Biochemist: Our target is dUTP diphosphatase, and the surface the binder covers consists of two stretches of strand and their adjoining loops.

The target sequence is: MLLKFKRLHEDAVPPIRQHDTDAGFDLTAHTIERDEQRPNILRIRTGIALEIPKGHVGLIFPRSSIYKTGLTLRNSVGVIDSGYRGEVMALFRTDKSSYEKEGDKTVYTVPIKYKTGDRCCQLVVLKLSEITEAQEVQTLGESDRGEGGFGSTGEGKKT

The starting binder, a 65-residue minibinder, is: GKRIVKVPVKVKEPDIDLAYRLILKRGLRDENGRPVTAKDFNAATLRAYVDEDGDIIVEIDDGRR

Predicted starting complex, target first:
Amino acid sequence: MLLKFKRLHEDAVPPIRQHDTDAGFDLTAHTIERDEQRPNILRIRTGIALEIPKGHVGLIFPRSSIYKTGLTLRNSVGVIDSGYRGEVMALFRTDKSSYEKEGDKTVYTVPIKYKTGDRCCQLVVLKLSEITEAQEVQTLGESDRGEGGFGSTGEGKKT
Amino acid sequence: GKRIVKVPVKVKEPDIDLAYRLILKRGLRDENGRPVTAKDFNAATLRAYVDEDGDIIVEIDDGRR
């Protein structure tokens, strides 16, 4: 099965799967914009649009190297519905402005770590389950976990 | 290269968010008289400090020569 994509700009870089065993495609920064109000918010546009197959979802994850950048993927995890035909983009936040003394001055720095041409995120395409509707019920079926969650599960209950 | 913008607001500590908004809203110019626009901030490291006169100085460094 092929992932169909369209370049929205001639110089946009196609999605790249580096190795046969990779779960996802690297996406490449085409245009980097700071938010109009907050310079620590970055919008990275890929210059591509995708056709995610019906019954599938596109998921945007940070790359494993993001820890080196001082960036956080702000809209973690990005969801691309099969009907979306717009430009794929990722939103990042720089984790700090920092105070540093340079001589007798206090300097704030808002770094930027990604440039046009850098691989900035990855796309994973997954098949969706057959579940299409949510049904409200008054009671739920019994389970060993019951109402336990988030570390409240002990040993299995036996009755 | 670096571009330098003097933001004429008297403060004790640099406030990059205030300076950024003022530069864009007022269309402030760099040290060579060139207008600064939103595109100039894209893909650039920003640094801000307060000069001896109490004005905010913003450096816009795009990493190019």

How do they fit together?

Structural biologist: The binder's second strand pairs with the target's backbone at Tyr108 and Val110, while its two helices meet target residues Ile32 to Pro39. Every structure and outcome here is a computed prediction, untested by experiment.

Biochemist: The first candidate changes binder Leu46 to Met. This strand residue rests against target Arg34 and shares a backbone hydrogen bond with Val110. What is the effect on affinity?

Structural biologist: No discernible effect is predicted. Met keeps both contacts and also reaches target Pro39, so one flexible, greasy side chain seems able to replace another. We keep the starting design.

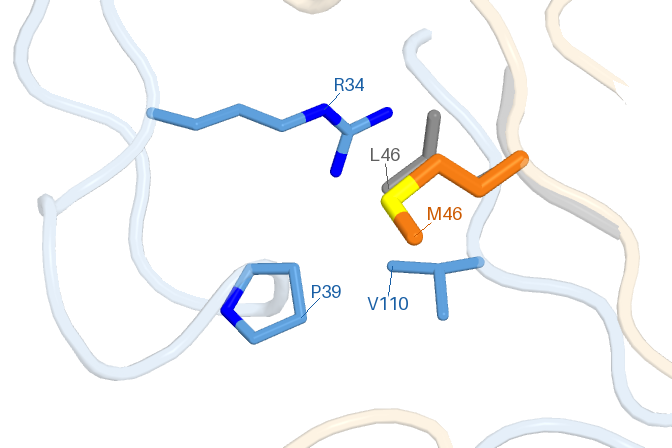
Leu46 to Met, with the old side chain gray, the new one orange, and target Arg34, Pro39 and Val110 blue. Dashes in these pictures mark polar contacts in a single prediction; only those that persist from model to model count as bonds in the text.

Biochemist: Ala43, in the second helix, only grazes target Ile32 and Ile112. Should Ala43 to Thr bind worse?

Structural biologist: No, it should bind better, and it becomes the best design so far. Thr merely brushes target Ile112, so the contacts don't explain the gain.

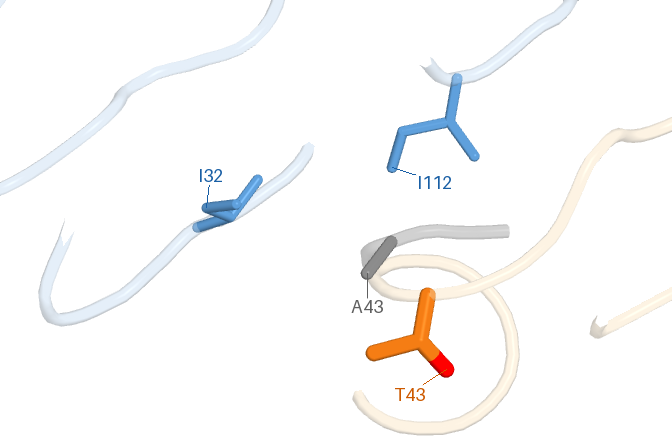
Ala43 to Thr, with target Ile32 and Ile112.

Biochemist: Loop residue Ala44 hydrogen-bonds through its backbone to target Arg34. Is Ala44 to Asp a gain-of-binding change?

Structural biologist: No, it is predicted to lose binding. Asp only skims target Arg34 and Ile112, and the hydrogen bond disappears. Binder Asn42 also loses target Ile32, and Thr45 loses Pro111. The larger, charged side chain may unsettle the loop.

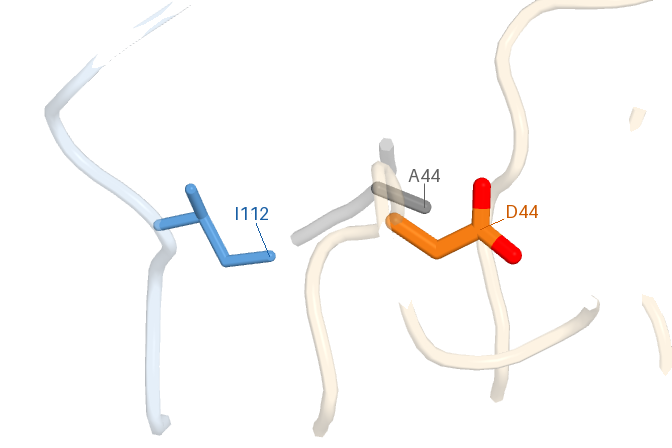
Ala44 to Asp, with target Ile112.

Biochemist: Back to Leu46, which lies against target Arg34 and pairs with Val110. Which way does binding move with Leu46 to Asp?

Structural biologist: Sharply downward in the prediction, with no reliable placement of the binder. A short, charged side chain probably cannot replace the nonpolar packing, even with an arginine nearby.

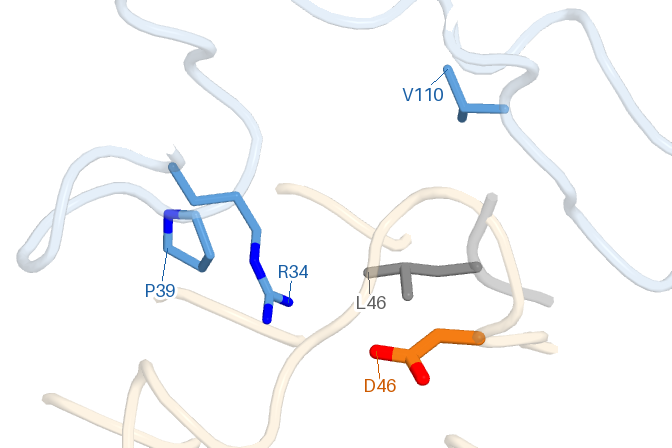
Leu46 to Asp, with target Arg34, Pro39 and Val110.

Biochemist: Tyr20, in the first helix, touches target Arg34, Glu36, Gln37 and Pro39 and hydrogen-bonds to the backbone of Asp35. Would ordering Tyr20 to Leu give me a better binder?

Structural biologist: No, a far worse one is expected, and the binding arrangement becomes uncertain. Leu has neither the flat ring nor the hydroxyl, and either loss could matter.

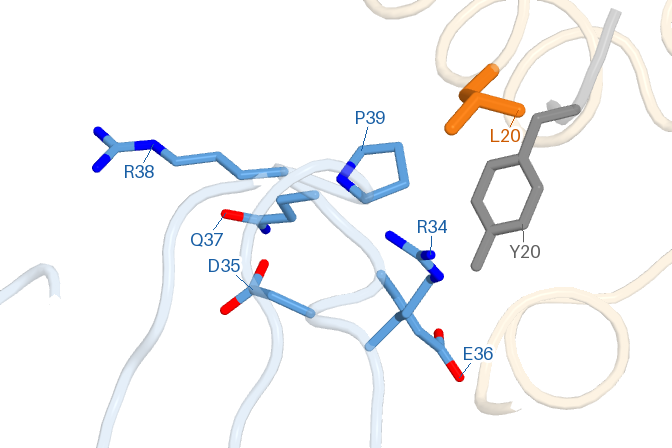
Tyr20 to Leu, with target residues Arg34 through Pro39.

Biochemist: Next is Leu46 to Met again, now alongside Thr43. Leu still contacts target Arg34 and Val110. Does this damage the interface?

Structural biologist: No, this time predicted binding benefits, and we carry Met46 forward. It keeps the backbone bond and leans on target Pro39 in place of Arg34, while binder Pro14 gains contact with Tyr108. Met's reach may help, but its earlier neutral result suggests the benefit depends on context.

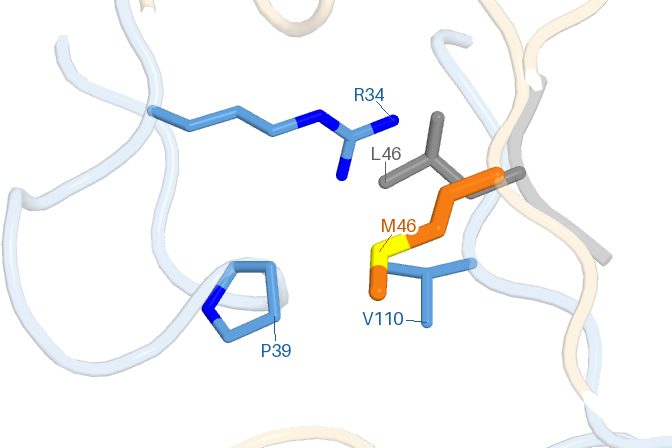
Leu46 to Met in the Thr43 design, with target Arg34, Pro39 and Val110.

Biochemist: Asn42, in the second helix, sits against target Ile32 and Glu33 and hydrogen-bonds to the backbone of Arg34. How does Asn42 to Val affect affinity?

Structural biologist: Predicted affinity falls steeply, and no dependable complex emerges. Val cannot make that side-chain hydrogen bond, which probably helps fix the helix against the target's strand.

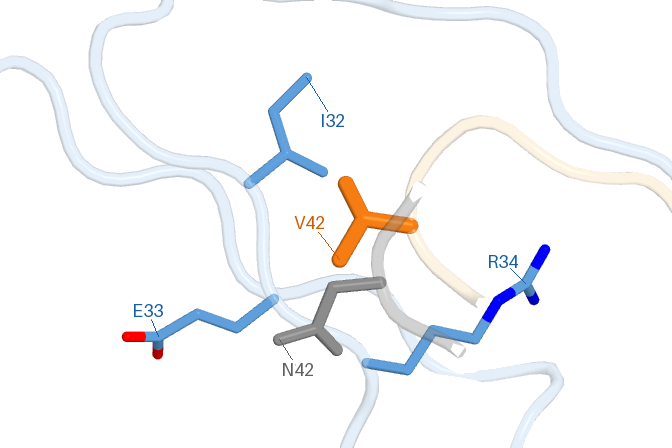
Asn42 to Val, with target Ile32, Glu33 and Arg34.

Biochemist: Ala48 pairs through its backbone with target Tyr108. Should Ala48 to Val bind worse than the best design so far?

Structural biologist: No, it should bind better, so Val48 stays. The pairing persists and binder Met46 now also packs against target Val110, although Tyr20 loses Glu36 and Arg47 loses Thr109. Val favors strand conformations, so it may steady the binder's paired edge.

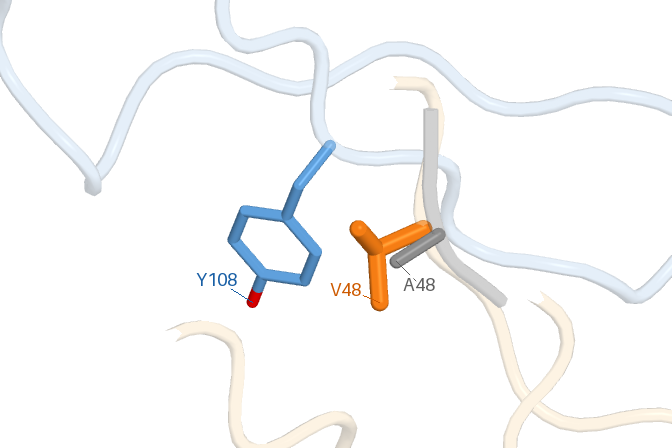
Ala48 to Val, with target Tyr108.

Biochemist: Phe41, in the second helix, uses its backbone to hydrogen-bond to target Arg34. Does Phe41 to Tyr count as a gain of binding?

Structural biologist: No, the prediction is a large loss, with no trustworthy docked position. A backbone contact doesn't explain that. Perhaps the added hydroxyl disturbs the binder's own packing.

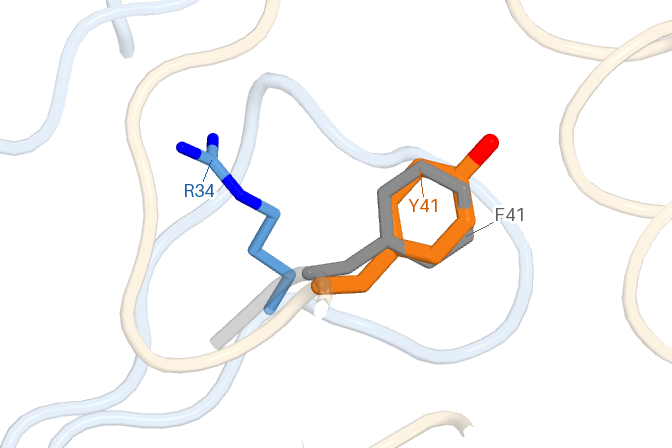
Phe41 to Tyr, with target Arg34.

Biochemist: Strand residue Tyr49 lies across target Lys105 and Val107. Where does Tyr49 to Asp take binding?

Structural biologist: Far downward, as modelled. Yet Asp forms a salt bridge with target Lys105 and still touches Val107, while binder Pro14 gains Thr106 and Tyr20 regains Glu36. An exposed charge pair is probably poor compensation for a broad ring that also suits a strand.

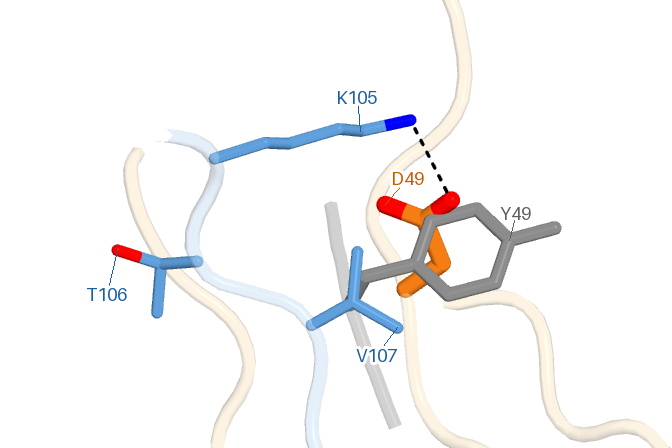
Tyr49 to Asp, with target Lys105, Thr106 and Val107.

Biochemist: Thr43 makes only glancing contact with target Ile112. Would Thr43 to Ser be a better binder to order?

Structural biologist: No, it is predicted to be equivalent. Ser brushes the same residue, suggesting that Thr's methyl group adds little. We keep Thr.

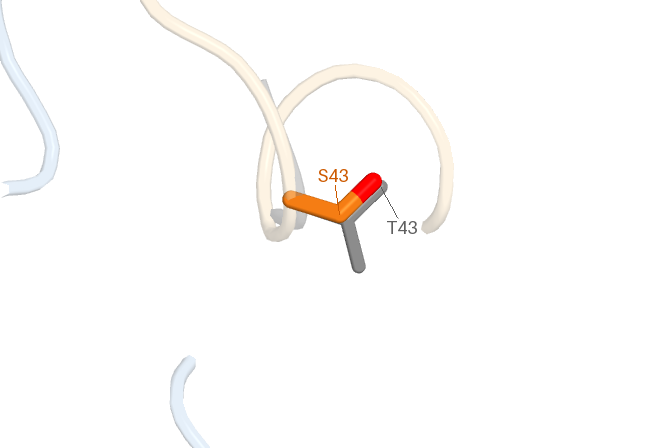
Thr43 to Ser, with no target residue close enough to be drawn.

Biochemist: Tyr20 now contacts target Arg34, Gln37 and Pro39, and bonds to the backbone of Asp35. Does Tyr20 to Phe harm the interface?

Structural biologist: Yes, predicted binding suffers badly. The ring lies against target Asp35, Glu36, Gln37 and Pro39, but the hydrogen bond and Arg34 contact are gone. Binder Asp17 loses a salt bridge to target Lys96, and Thr45 loses Pro111. Since only the hydroxyl is removed, it appears to be an important anchor.

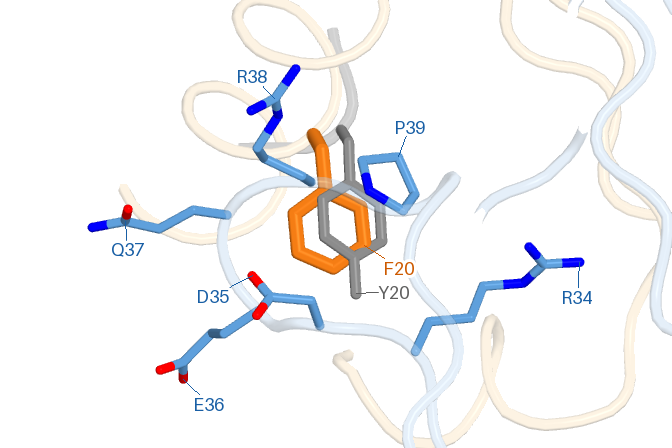
Tyr20 to Phe, with target residues Arg34 through Pro39.

Biochemist: Met46 nestles against target Arg34, Pro39 and Val110, and pairs with Val110's backbone. What does Met46 to Val do to affinity?

Structural biologist: Computed affinity drops greatly. Val keeps only the backbone bond. Binder Ile16, Tyr20 and Arg47 pick up contacts, but Tyr20 loses target Arg34 and the Asp17 salt bridge breaks. Val is probably too short to fill this space, however well it suits a strand.

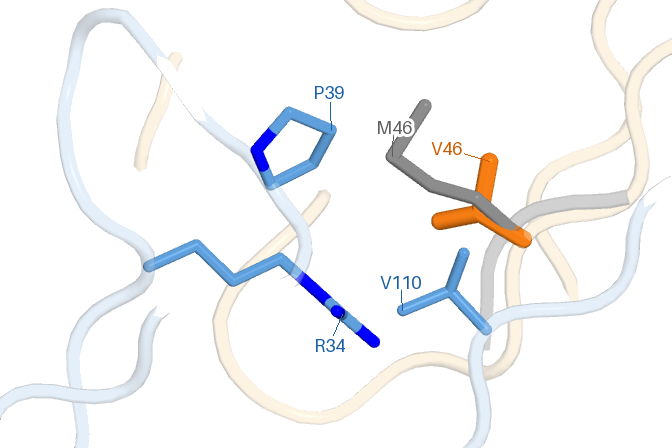
Met46 to Val, with target Arg34, Pro39 and Val110.

Biochemist: Strand residue Arg47 forms a salt bridge with target Glu102 and touches Val107. Should Arg47 to Gln bind worse?

Structural biologist: No, it should bind about the same. Gln keeps target Val107 and both touches and hydrogen-bonds to Thr109, perhaps offsetting the lost salt bridge. Binder Tyr20 gains target Glu36, while Met46 loses its packing against Val110. Arg stays.

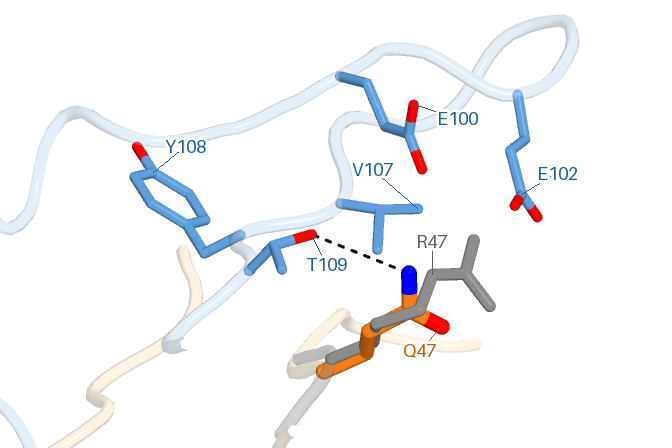
Arg47 to Gln, with target Glu100, Glu102, Val107, Tyr108 and Thr109.

Biochemist: Consider Tyr20 again, with its ring against the target loop and its bond to Asp35. Does Tyr20 to Trp gain binding?

Structural biologist: No, it is expected to lose a great deal, and the binder's position becomes unclear. Trp can donate a hydrogen bond, but from a bulkier ring and probably from the wrong place.

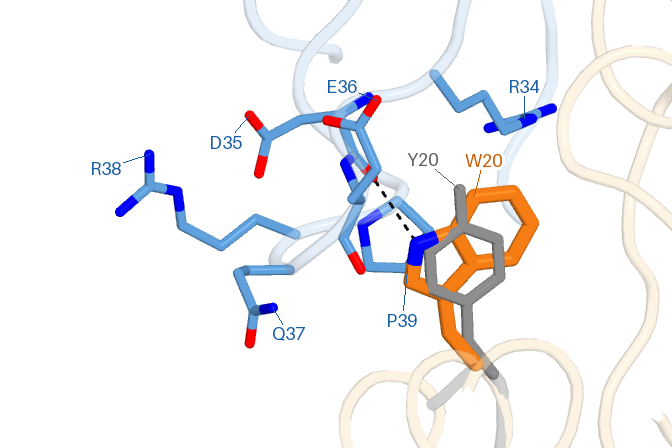
Tyr20 to Trp, with target residues Arg34 through Pro39.

Biochemist: And Met46, among target Arg34, Pro39 and Val110: which direction does binding move with Met46 to Tyr?

Structural biologist: Downward in the prediction, though less than with Val. Tyr keeps all of Met's partners. Binder Ile16 gains target Lys96, Tyr20 gains Glu36, and Thr45 bonds to the backbone of Ile112. Those contacts don't explain a loss, but a rigid ring may fit less comfortably than a flexible chain.

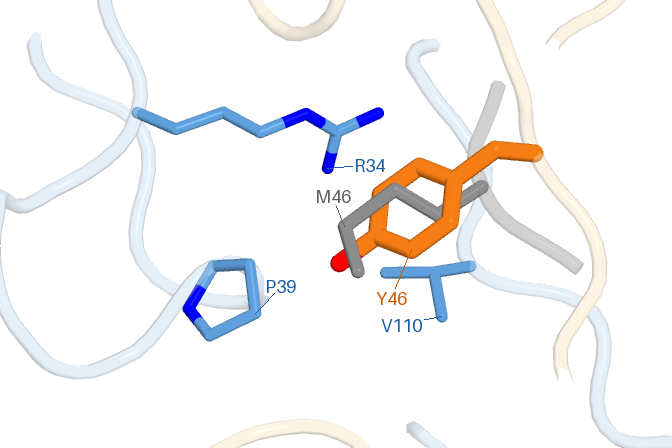
Met46 to Tyr, with target Arg34, Pro39 and Val110.

Biochemist: Would I get a better binder from Tyr20 to Arg, replacing the residue that bonds to target Asp35 and touches Arg34, Gln37 and Pro39?

Structural biologist: No, a much worse one is predicted, without a convincing bound arrangement. Despite the loop's acidic residues, a flexible, positive side chain apparently cannot reproduce Tyr's ring and precisely placed hydroxyl.

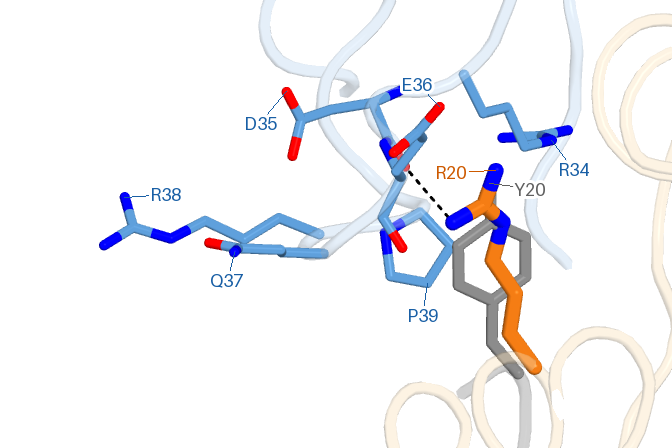
Tyr20 to Arg, with target residues Arg34 through Pro39.

Biochemist: The binder's Pro35 sits in a loop and makes no lasting contact with the target. Does Pro35 to Lys damage the interface?

Structural biologist: No, predicted binding holds. Lys makes no lasting contact either, which probably explains the tolerance, although binder Tyr20 regains target Glu36. We keep Pro.

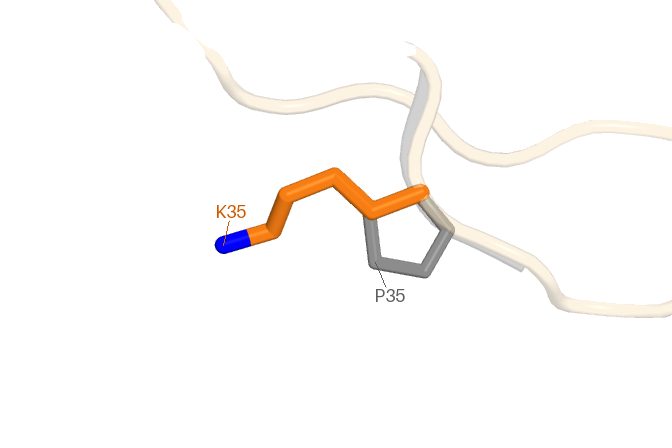
Pro35 to Lys, with no target residue close enough to be drawn.

Biochemist: Which design is best overall?

Structural biologist: The one combining Ala43 to Thr, Leu46 to Met and Ala48 to Val. It is predicted to bind far better than the start, and its interface is modelled with confidence.

Its sequence is: GKRIVKVPVKVKEPDIDLAYRLILKRGLRDENGRPVTAKDFNTATMRVYVDEDGDIIVEIDDGRR

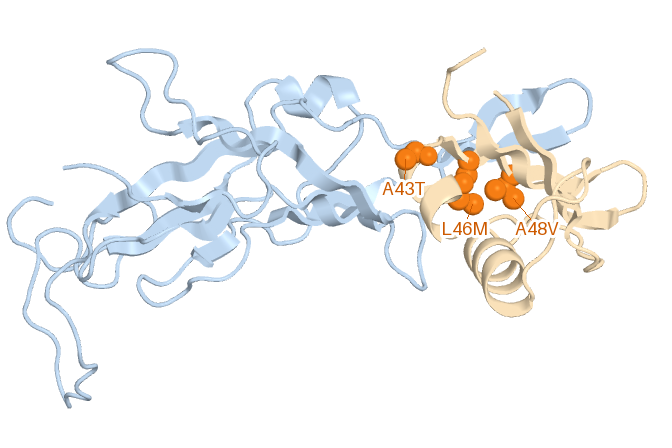
The final complex, with the target pale blue, the binder pale orange, and side chains that differ from the start as orange spheres.

Biochemist: So what does this target want from a binder?

Structural biologist: The predictions favor a strand paired with target Tyr108 and Val110. On that binder strand, they favor Val at 48, a long, flexible, nonpolar residue such as Met at 46, and Tyr at 49 across target Lys105 and Val107. In the helices, they favor Tyr20 and Asn42, whose side chains bond to the target backbone at Asp35 and Arg34, together with Phe41 and a small Ala44 in the following loop.

There is latitude at binder position 43 for Thr or Ser, at 47 for Arg or Gln, and at 35 for Pro or Lys. The predictions argue against Asp at 44, 46 or 49, Val or Tyr at 46, Val at 42, Tyr at 41, and every replacement tried for Tyr20. Here, close fit and well-placed bonds to the target's backbone appear to matter more than added charge pairs.